# Designing a minibinder for a Photobacterium DnaJ domain protein

The target is a DnaJ domain protein from Photobacterium.

Target sequence: MTTFHDLLGTTEHTTPSEIKKRYKLLSHRLHPDKLGSGALMQLVTLAYNEILQGNGNKICESVVSEKLVLTKKYAQKLKHELESQRTKNIDLEQQILDLRKSLNKEKNENKNLTEHLKMKQPKR

Starting binder: SKKNKEEIKDLTSLIKIATVVLILTVKKLVEAIKDGDKKEANDYFNEAKEISAYILELIEELEEKKKQ

Computed backbone of the complex, before any changes:
Amino acid sequence: MTTFHDLLGTTEHTTPSEIKKRYKLLSHRLHPDKLGSGALMQLVTLAYNEILQGNGNKICESVVSEKLVLTKKYAQKLKHELESQRTKNIDLEQQILDLRKSLNKEKNENKNLTEHLKMKQPKR
Amino acid sequence: SKKNKEEIKDLTSLIKIATVVLILTVKKLVEAIKDGDKKEANDYFNEAKEISAYILELIEELEEKKKQ
Repeated sequence: MTTFHDLLGTTEHTTPSEIKKRYKLLSHRLHPDKLGSGALMQLVTLAYNEILQGNGNKICESVVSEKLVLTKKYAQKLKHELESQRTKNIDLEQQILDLRKSLNKEKNENKNLTEHLKMKQPKR
Repeated sequence: SKKNKEEIKDLTSLIKIATVVLILTVKKLVEAIKDGDKKEANDYFNEAKEISAYILELIEELEEKKKQ
């Protein structure tokens, strides 16, 4: 279990000036283009802000989980909208299949009628 | 030395930060797999691989600094 102080290597006795120096140093080292991810920087920034608010001894996983709940609700809303569109597409696919079956029945009926008409037509 | 102790402290912080992010990324990956979202799952898997490689580099660097 890891606190925000653990992430920055600070304590409740560390001055705000030293906390800022730790934040800047770690941010610089996490800014290499080779990672391509902002998630490490987001956590460092969160830790800095939480420490300044007096939350340095809180377990960072619990605080991150709270903020993730809001992001997860938004993502779930978007997922629900995508599933609704998929359901509409499935309904359209079913309508296309039903129409194809109807066209095949009409093709078979026309084939039978054509064959029947050929049998009735006298040779000319 | 004082420089070496500060580097060990920096590496330790970086490893802890990357480990927390890796754990959260794996949780998101598991959720994406359960939801059947292949694109999201692939994105989180690739992110987890990058973070894991970074952690391994940091651990090797830390072990070298501790030997000095």

All structures and binding effects described here are computed predictions, and none has been measured in a laboratory.

## Side chains along the binder's two helices

Q: What does L24H do in the binder's first helix?

A: It comes out ahead in the prediction and becomes the incumbent, the design on which new mutants are built and judged. Leucine rests against target V64, whereas histidine also reaches S65 and L68. The binder shifts too, bringing its I17 against target L43. The gain may reflect this broader fit.

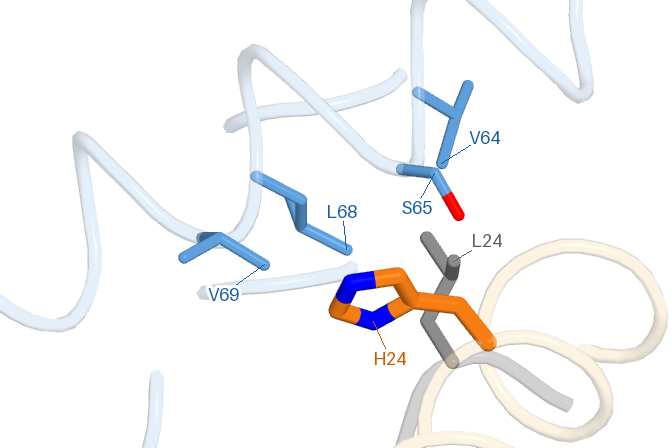
L24H, with the old side chain in gray, the new one in orange, and target V64, S65, L68 and V69 in blue. Here and below, any dashes link polar atoms that lie close in one sampled model; a bond that most other predictions lack is treated as absent in the text.

Q: How does E61Y fare in the second helix?

A: The prediction is level, so the incumbent stays. Glutamate forms a salt bridge with target R29, while tyrosine finds no lasting partner. As the binder shifts, its D10 pairs with that arginine, which may offset the loss.

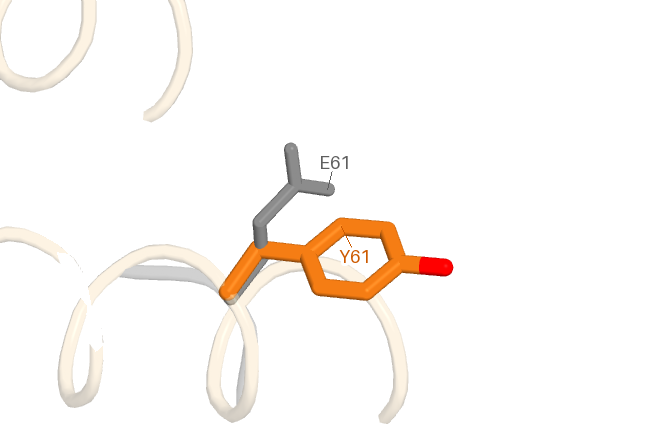
E61Y, with the old binder laid onto the new placement and no target residue near enough to draw.

Q: And E47M, earlier in the same helix?

A: This swap is predicted to be advantageous, and it joins L24H in the incumbent. Glutamate's hydrogen bond to target S37 gives way to methionine lying against target G36 and L70. Binder H24 now also meets target L70, and binder E50 meets target L35. A flexible, nonpolar chain seems to suit this spot better than a charge, which is costly to remove from water.

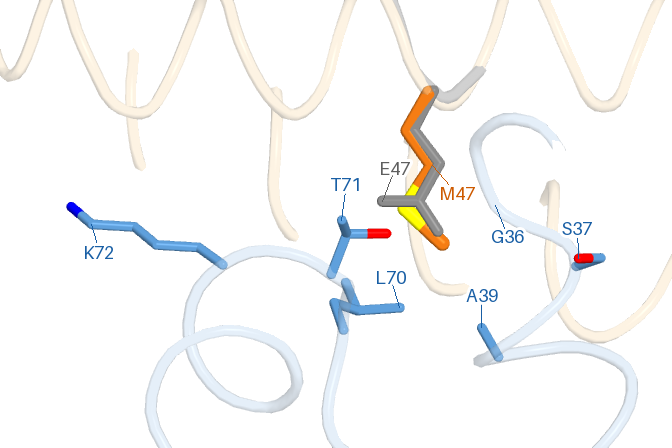
E47M among target G36, S37, A39, L70, T71 and K72.

Q: What happens with L11R+V21A+K28R, all in the first helix?

A: The mutant comes out far behind in the prediction and is dropped. In the incumbent, binder L11 grazes target R29, binder V21 nestles among target A39, L40, L43 and L68, and binder K28 leans on target L70. The mutant cannot be placed reliably, so its contacts are unknown. Alanine may leave a hydrophobic gap, and binder R11 may repel target R29, but no swap can be blamed individually.

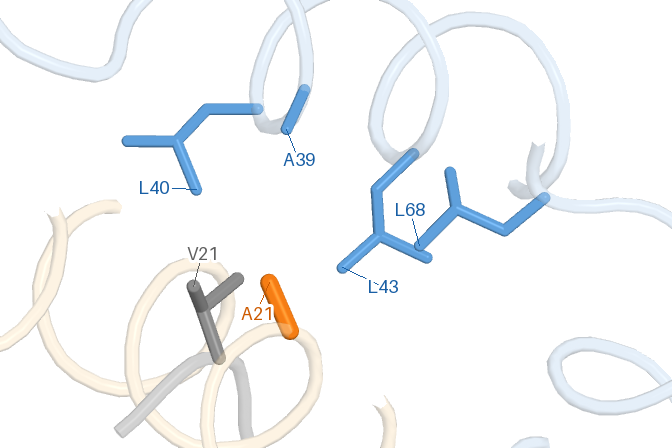
V21A with target A39, L40, L43 and L68.

Q: Does the length of the second helix's acidic side chains matter in E40D+D43E+E50D?

A: The combination is predicted to be tolerated, with no gain, and is not kept. Neither acid at binder position 40 holds a steady contact. The longer E43 turns a glancing touch on target K72 into close contact and a hydrogen bond to its backbone. The shorter D50 draws back from target L35, only brushing it and K34. These effects may cancel, or each may be small.

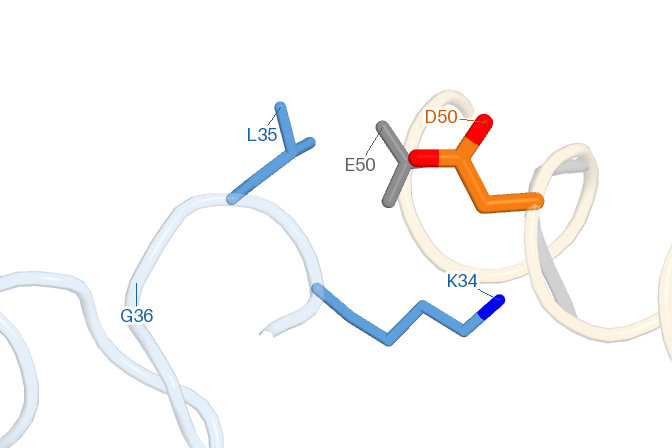
E50D beside target K34, L35 and G36.

## The face of the first helix

Q: Suppose one positive residue replaces another, as in K9R?

A: The prediction hardly moves, and lysine stays. Both side chains hydrogen-bond to the backbone of target G9 and lie against the positively charged target R22. Arginine loses the snug fit against G9, while binder V20 picks up target T2. With the hydrogen bond and the nearby like charge preserved, the chemistry is much the same.

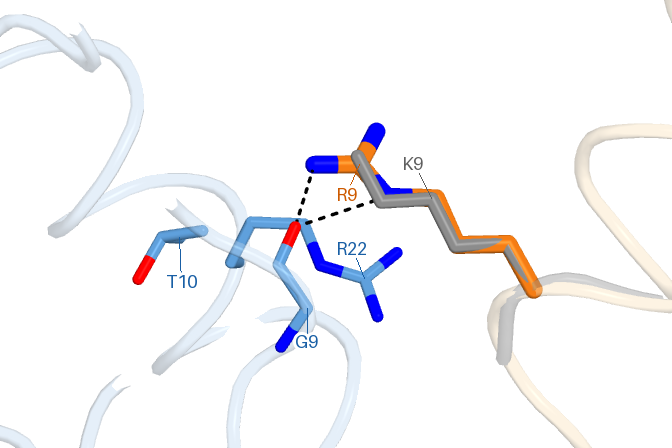
K9R near target G9, T10 and R22.

Q: What about K9D+S13I+V20I?

A: This mutant is predicted to be severely damaging and is discarded, with no dependable bound arrangement to inspect. Binder K9 had bonded to the backbone of target G9, and binder V20 had rested on target L43 and C60. Binder S13 had hydrogen-bonded to target R22 and the backbone of L7, which an isoleucine side chain cannot do. Lost bonds or crowding could outweigh any attraction between the new aspartate and target R22, though the swaps are not separated here.

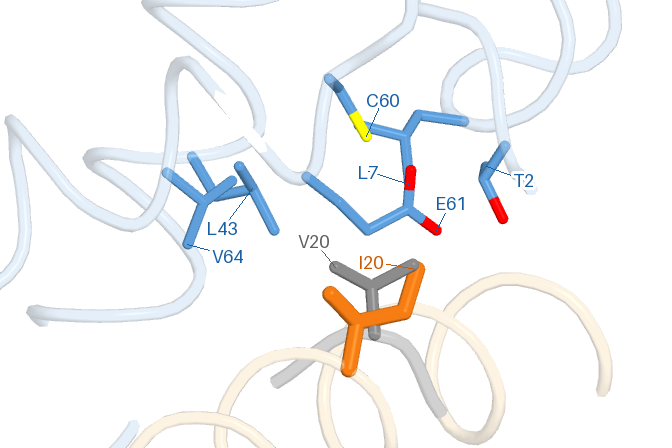
V20I with target T2, L7, L43, C60, E61 and V64.

Q: Returning to binder position 24, what does H24D do?

A: It draws level in the prediction, so histidine remains. Aspartate keeps the contact with target V64 but gives up L68 and L70. Binder K28 also leaves target L70 and hydrogen-bonds to the backbone of target L68, perhaps compensating. Since aspartate matches histidine, the earlier gain over leucine may owe something to polarity, and contact area alone does not explain it.

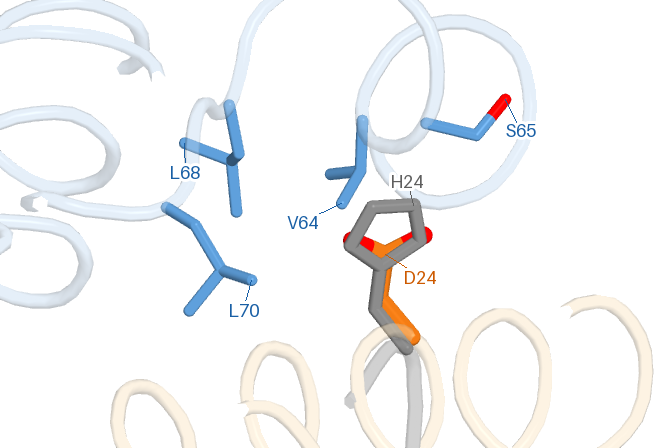
H24D facing target V64, S65, L68 and L70.

Q: How does an aromatic ring fare in S13F?

A: It falls far behind in the prediction, and serine is retained. Serine fits against target L26 while bonding to target R22 and the backbone of L7. Phenylalanine is much larger and lacks the hydroxyl, and the mutant has no trustworthy placement. The site probably needs a small polar residue, which would also fit the result for the mutant containing S13I.

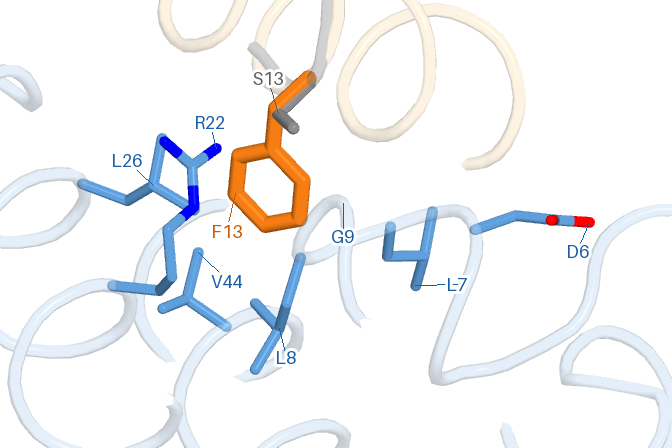
S13F laid onto the earlier design's placement, with target D6, L7, L8, G9, R22, L26 and V44.

Q: What follows from I17L, which exchanges one isomer for another?

A: The swap is predicted to be highly damaging and is not adopted. Isoleucine sits in a hydrophobic cluster of target L7, L40, L43 and V44, whereas leucine yields no convincing complex. The two have the same volume, but isoleucine branches closer to the backbone. Shape therefore seems to matter here as well as hydrophobicity.

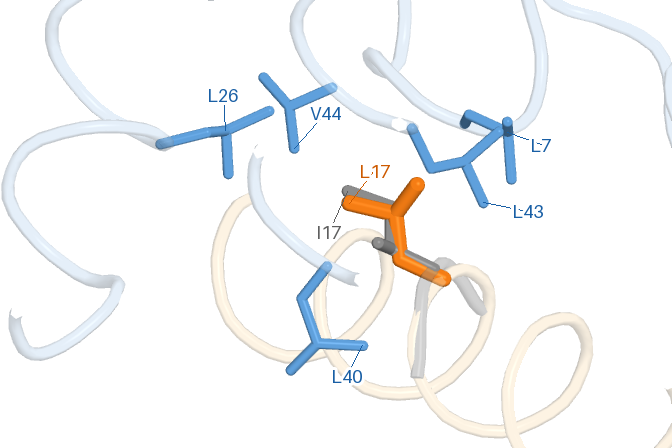
I17L superimposed on the earlier design's placement, among target L7, L26, L40, L43 and V44.

## The target's nonpolar surface and its borders

Q: And leucine in the second helix, through M47L?

A: Here it is predicted to be tolerated, although without a gain methionine stays. Leucine keeps the contact with target L70 and loses that with G36. This suggests that nonpolar contact with L70, which both residues offer and the original glutamate did not, is the useful feature.

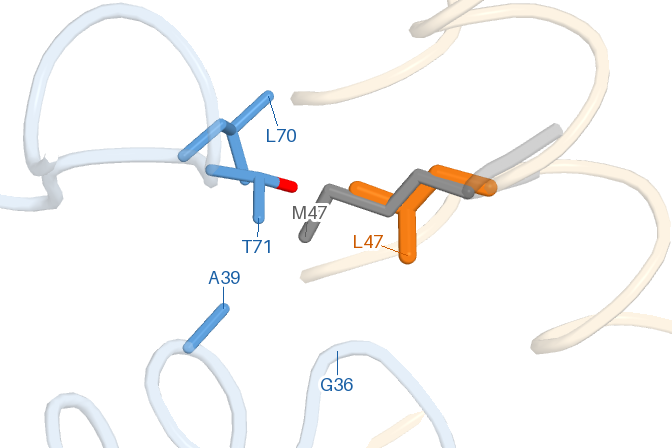
M47L near target G36, A39, L70 and T71.

Q: What comes of A18V+V20A+Y54W, spanning both helices?

A: The prediction puts it far behind, leaving the incumbent in place. Before the swaps, binder A18 touches target L40, binder V20 covers target L43 and C60, and binder Y54 lies on target L30 and L40. Afterwards the binder's position is too uncertain to assign contacts. Enlarging residues around target L40 may crowd it, while A20 may leave a hollow, but their shares of the loss are unknown.

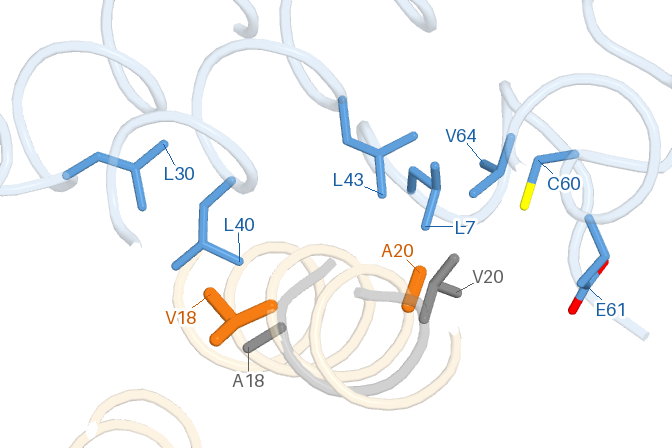
V20A and A18V laid onto the earlier design's placement, with target L7, L30, L40, L43, C60, E61 and V64.

Q: Where does E7W+I17V+E61D land?

A: It finishes about even in the prediction and is not carried forward. Binder V17 reaches the same target residues as isoleucine: L7, L40, L43 and V44. Valine shares isoleucine's branching near the backbone, which may be why it fits where leucine does not. Binder W7 lies against target R29, which glutamate only skims in this comparison, and D61 loses the salt bridge to that arginine. Binder D10 moves from target L25 to R29, and binder V20 gains target T2.

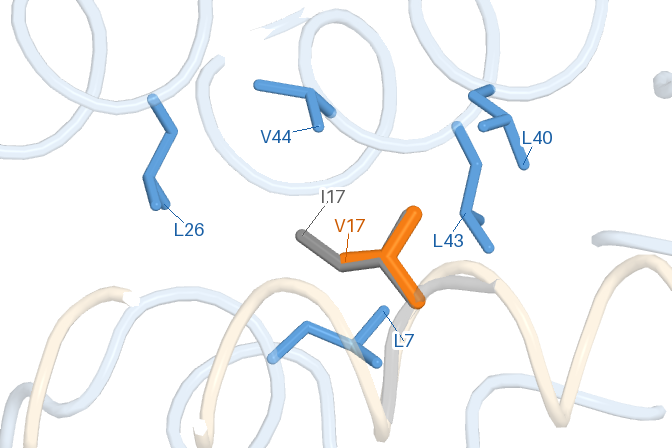
I17V surrounded by target L7, L26, L40, L43 and V44.

## The edges of the interface

Q: What does the charge reversal E40R do in the second helix?

A: It is predicted to be neutral, and the incumbent stands. Neither glutamate nor arginine engages the target steadily, so the charge probably faces mostly water.

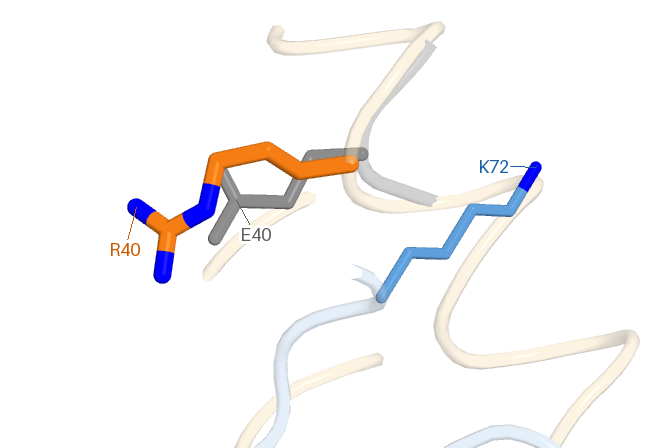
E40R with target K72.

Q: How about E40D+Y44V+E63K, along that same helix?

A: This mutant comes out ahead in the prediction, and all three swaps enter the incumbent. Binder position 40, previously unengaged, now lies against target K73 in a salt bridge. Binder V44 keeps tyrosine's contact with target L70, and position 63 has no stable partner before or after. Elsewhere, binder H24 hydrogen-bonds to the backbone of target L68, binder D43 bonds to target Q76, and binder M47 meets target K72.

E40D made no such bridge in the earlier acidic mutant, so its surroundings seem to matter. Removing the bulky tyrosine may let this edge settle closer, but no single swap can take the credit.

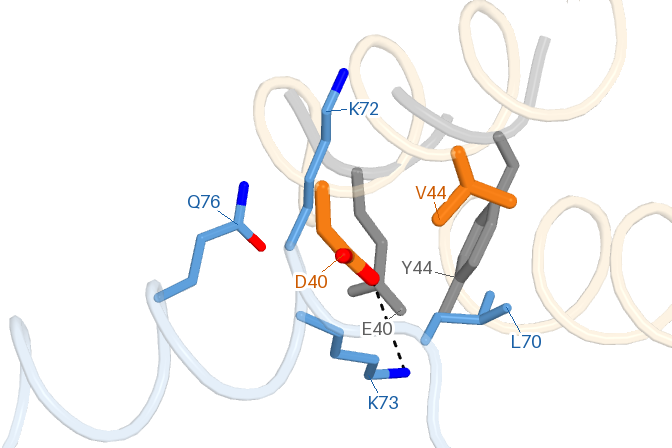
Y44V and E40D opposite target L70, K72, K73 and Q76.

Q: What if that valine grows a little, in V44L?

A: The prediction is essentially unchanged, and valine stays. Leucine holds on to target L70 and adds T71, while binder D40 loses its contact and salt bridge with target K73. Either the trade is even or neither interaction weighs heavily.

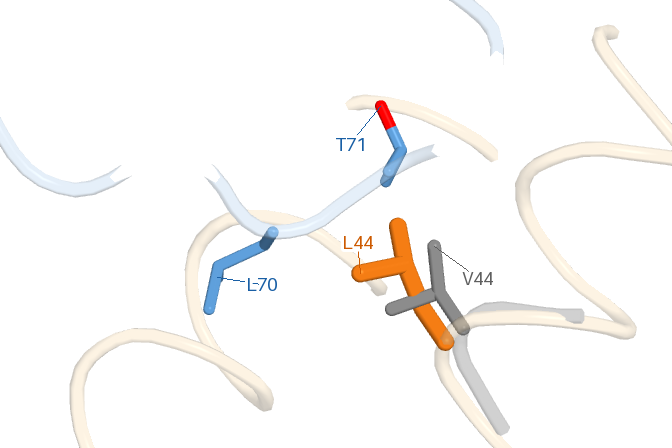
V44L beside target L70 and T71.

Q: What does the reversal E7R do near the start of the first helix?

A: It is predicted to be damaging, so glutamate is kept. In this incumbent, binder E7 forms a salt bridge with target R29, and the swap puts like charges together instead. Because the mutant containing an uncharged W7 was tolerated, repulsion is a likelier cause than the missing bridge alone.

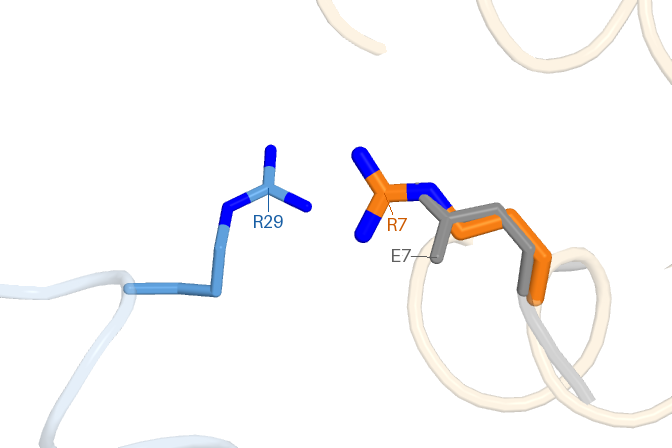
E7R next to target R29.

Q: How does an amide compare with an acid in the second helix, in E50N?

A: The two come out level in the prediction, and glutamate remains. It rests against target L35, whereas asparagine hydrogen-bonds to that residue's backbone. Binder T25 gains target L70, and binder M47 regains target G36. The salt bridge to target K73 passes from binder D40 to D37, and binder D43 loses its bond to target Q76. The polar contacts along this edge appear readily exchangeable.

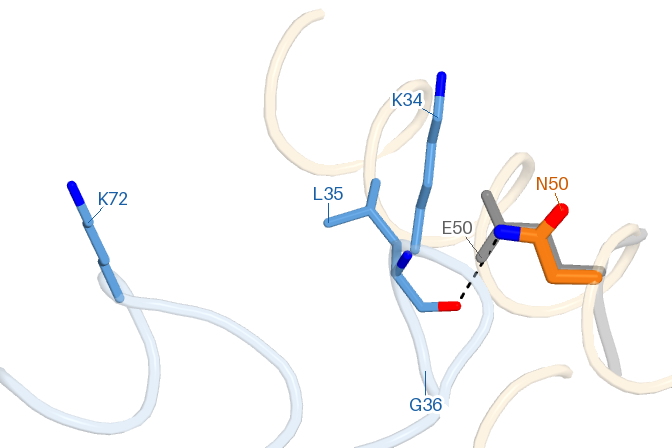
E50N near target K34, L35, G36 and K72.

## The interface as a whole

The best design carries L24H+E40D+Y44V+E47M+E63K and comes out far ahead of the starting binder in the prediction.

Final binder: SKKNKEEIKDLTSLIKIATVVLIHTVKKLVEAIKDGDKKDANDVFNMAKEISAYILELIEELKEKKKQ

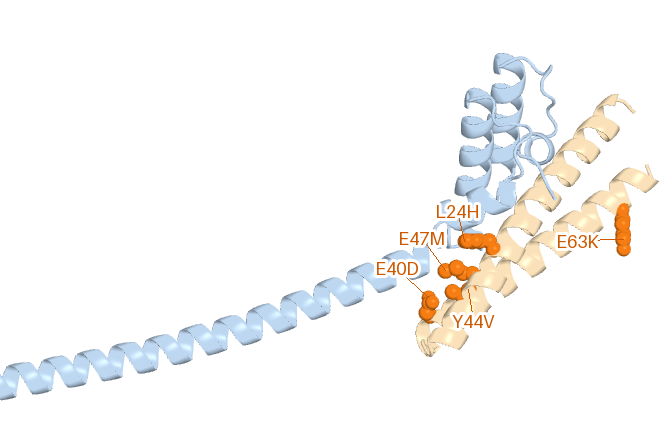
The final complex, with the target in pale blue, the binder in pale orange and side chains that differ from the start as orange spheres.

The predictions favor a closely fitted hydrophobic core, with binder I17, V20 and V21 gathered around target L43, and binder L14 and Y54 covering target L30. Binder position 17 appears to need branching near the backbone, as in isoleucine or valine. Beside this core, they favor a small hydrogen-bonding serine at binder position 13, facing target R22 and the backbone of L7.

Further out, they favor histidine or aspartate over leucine at binder position 24, and methionine or leucine at position 47 against target L70. Binder D40, V44 and K63 are favored as a set, while positions 50 and 61 allow more freedom.

The predictions argue against a bulky residue at binder position 13, leucine at 17, and a positive charge at 7 beside target R29. Resizing binder A18, V20 or V21 also looks risky, although that evidence comes only from combined swaps.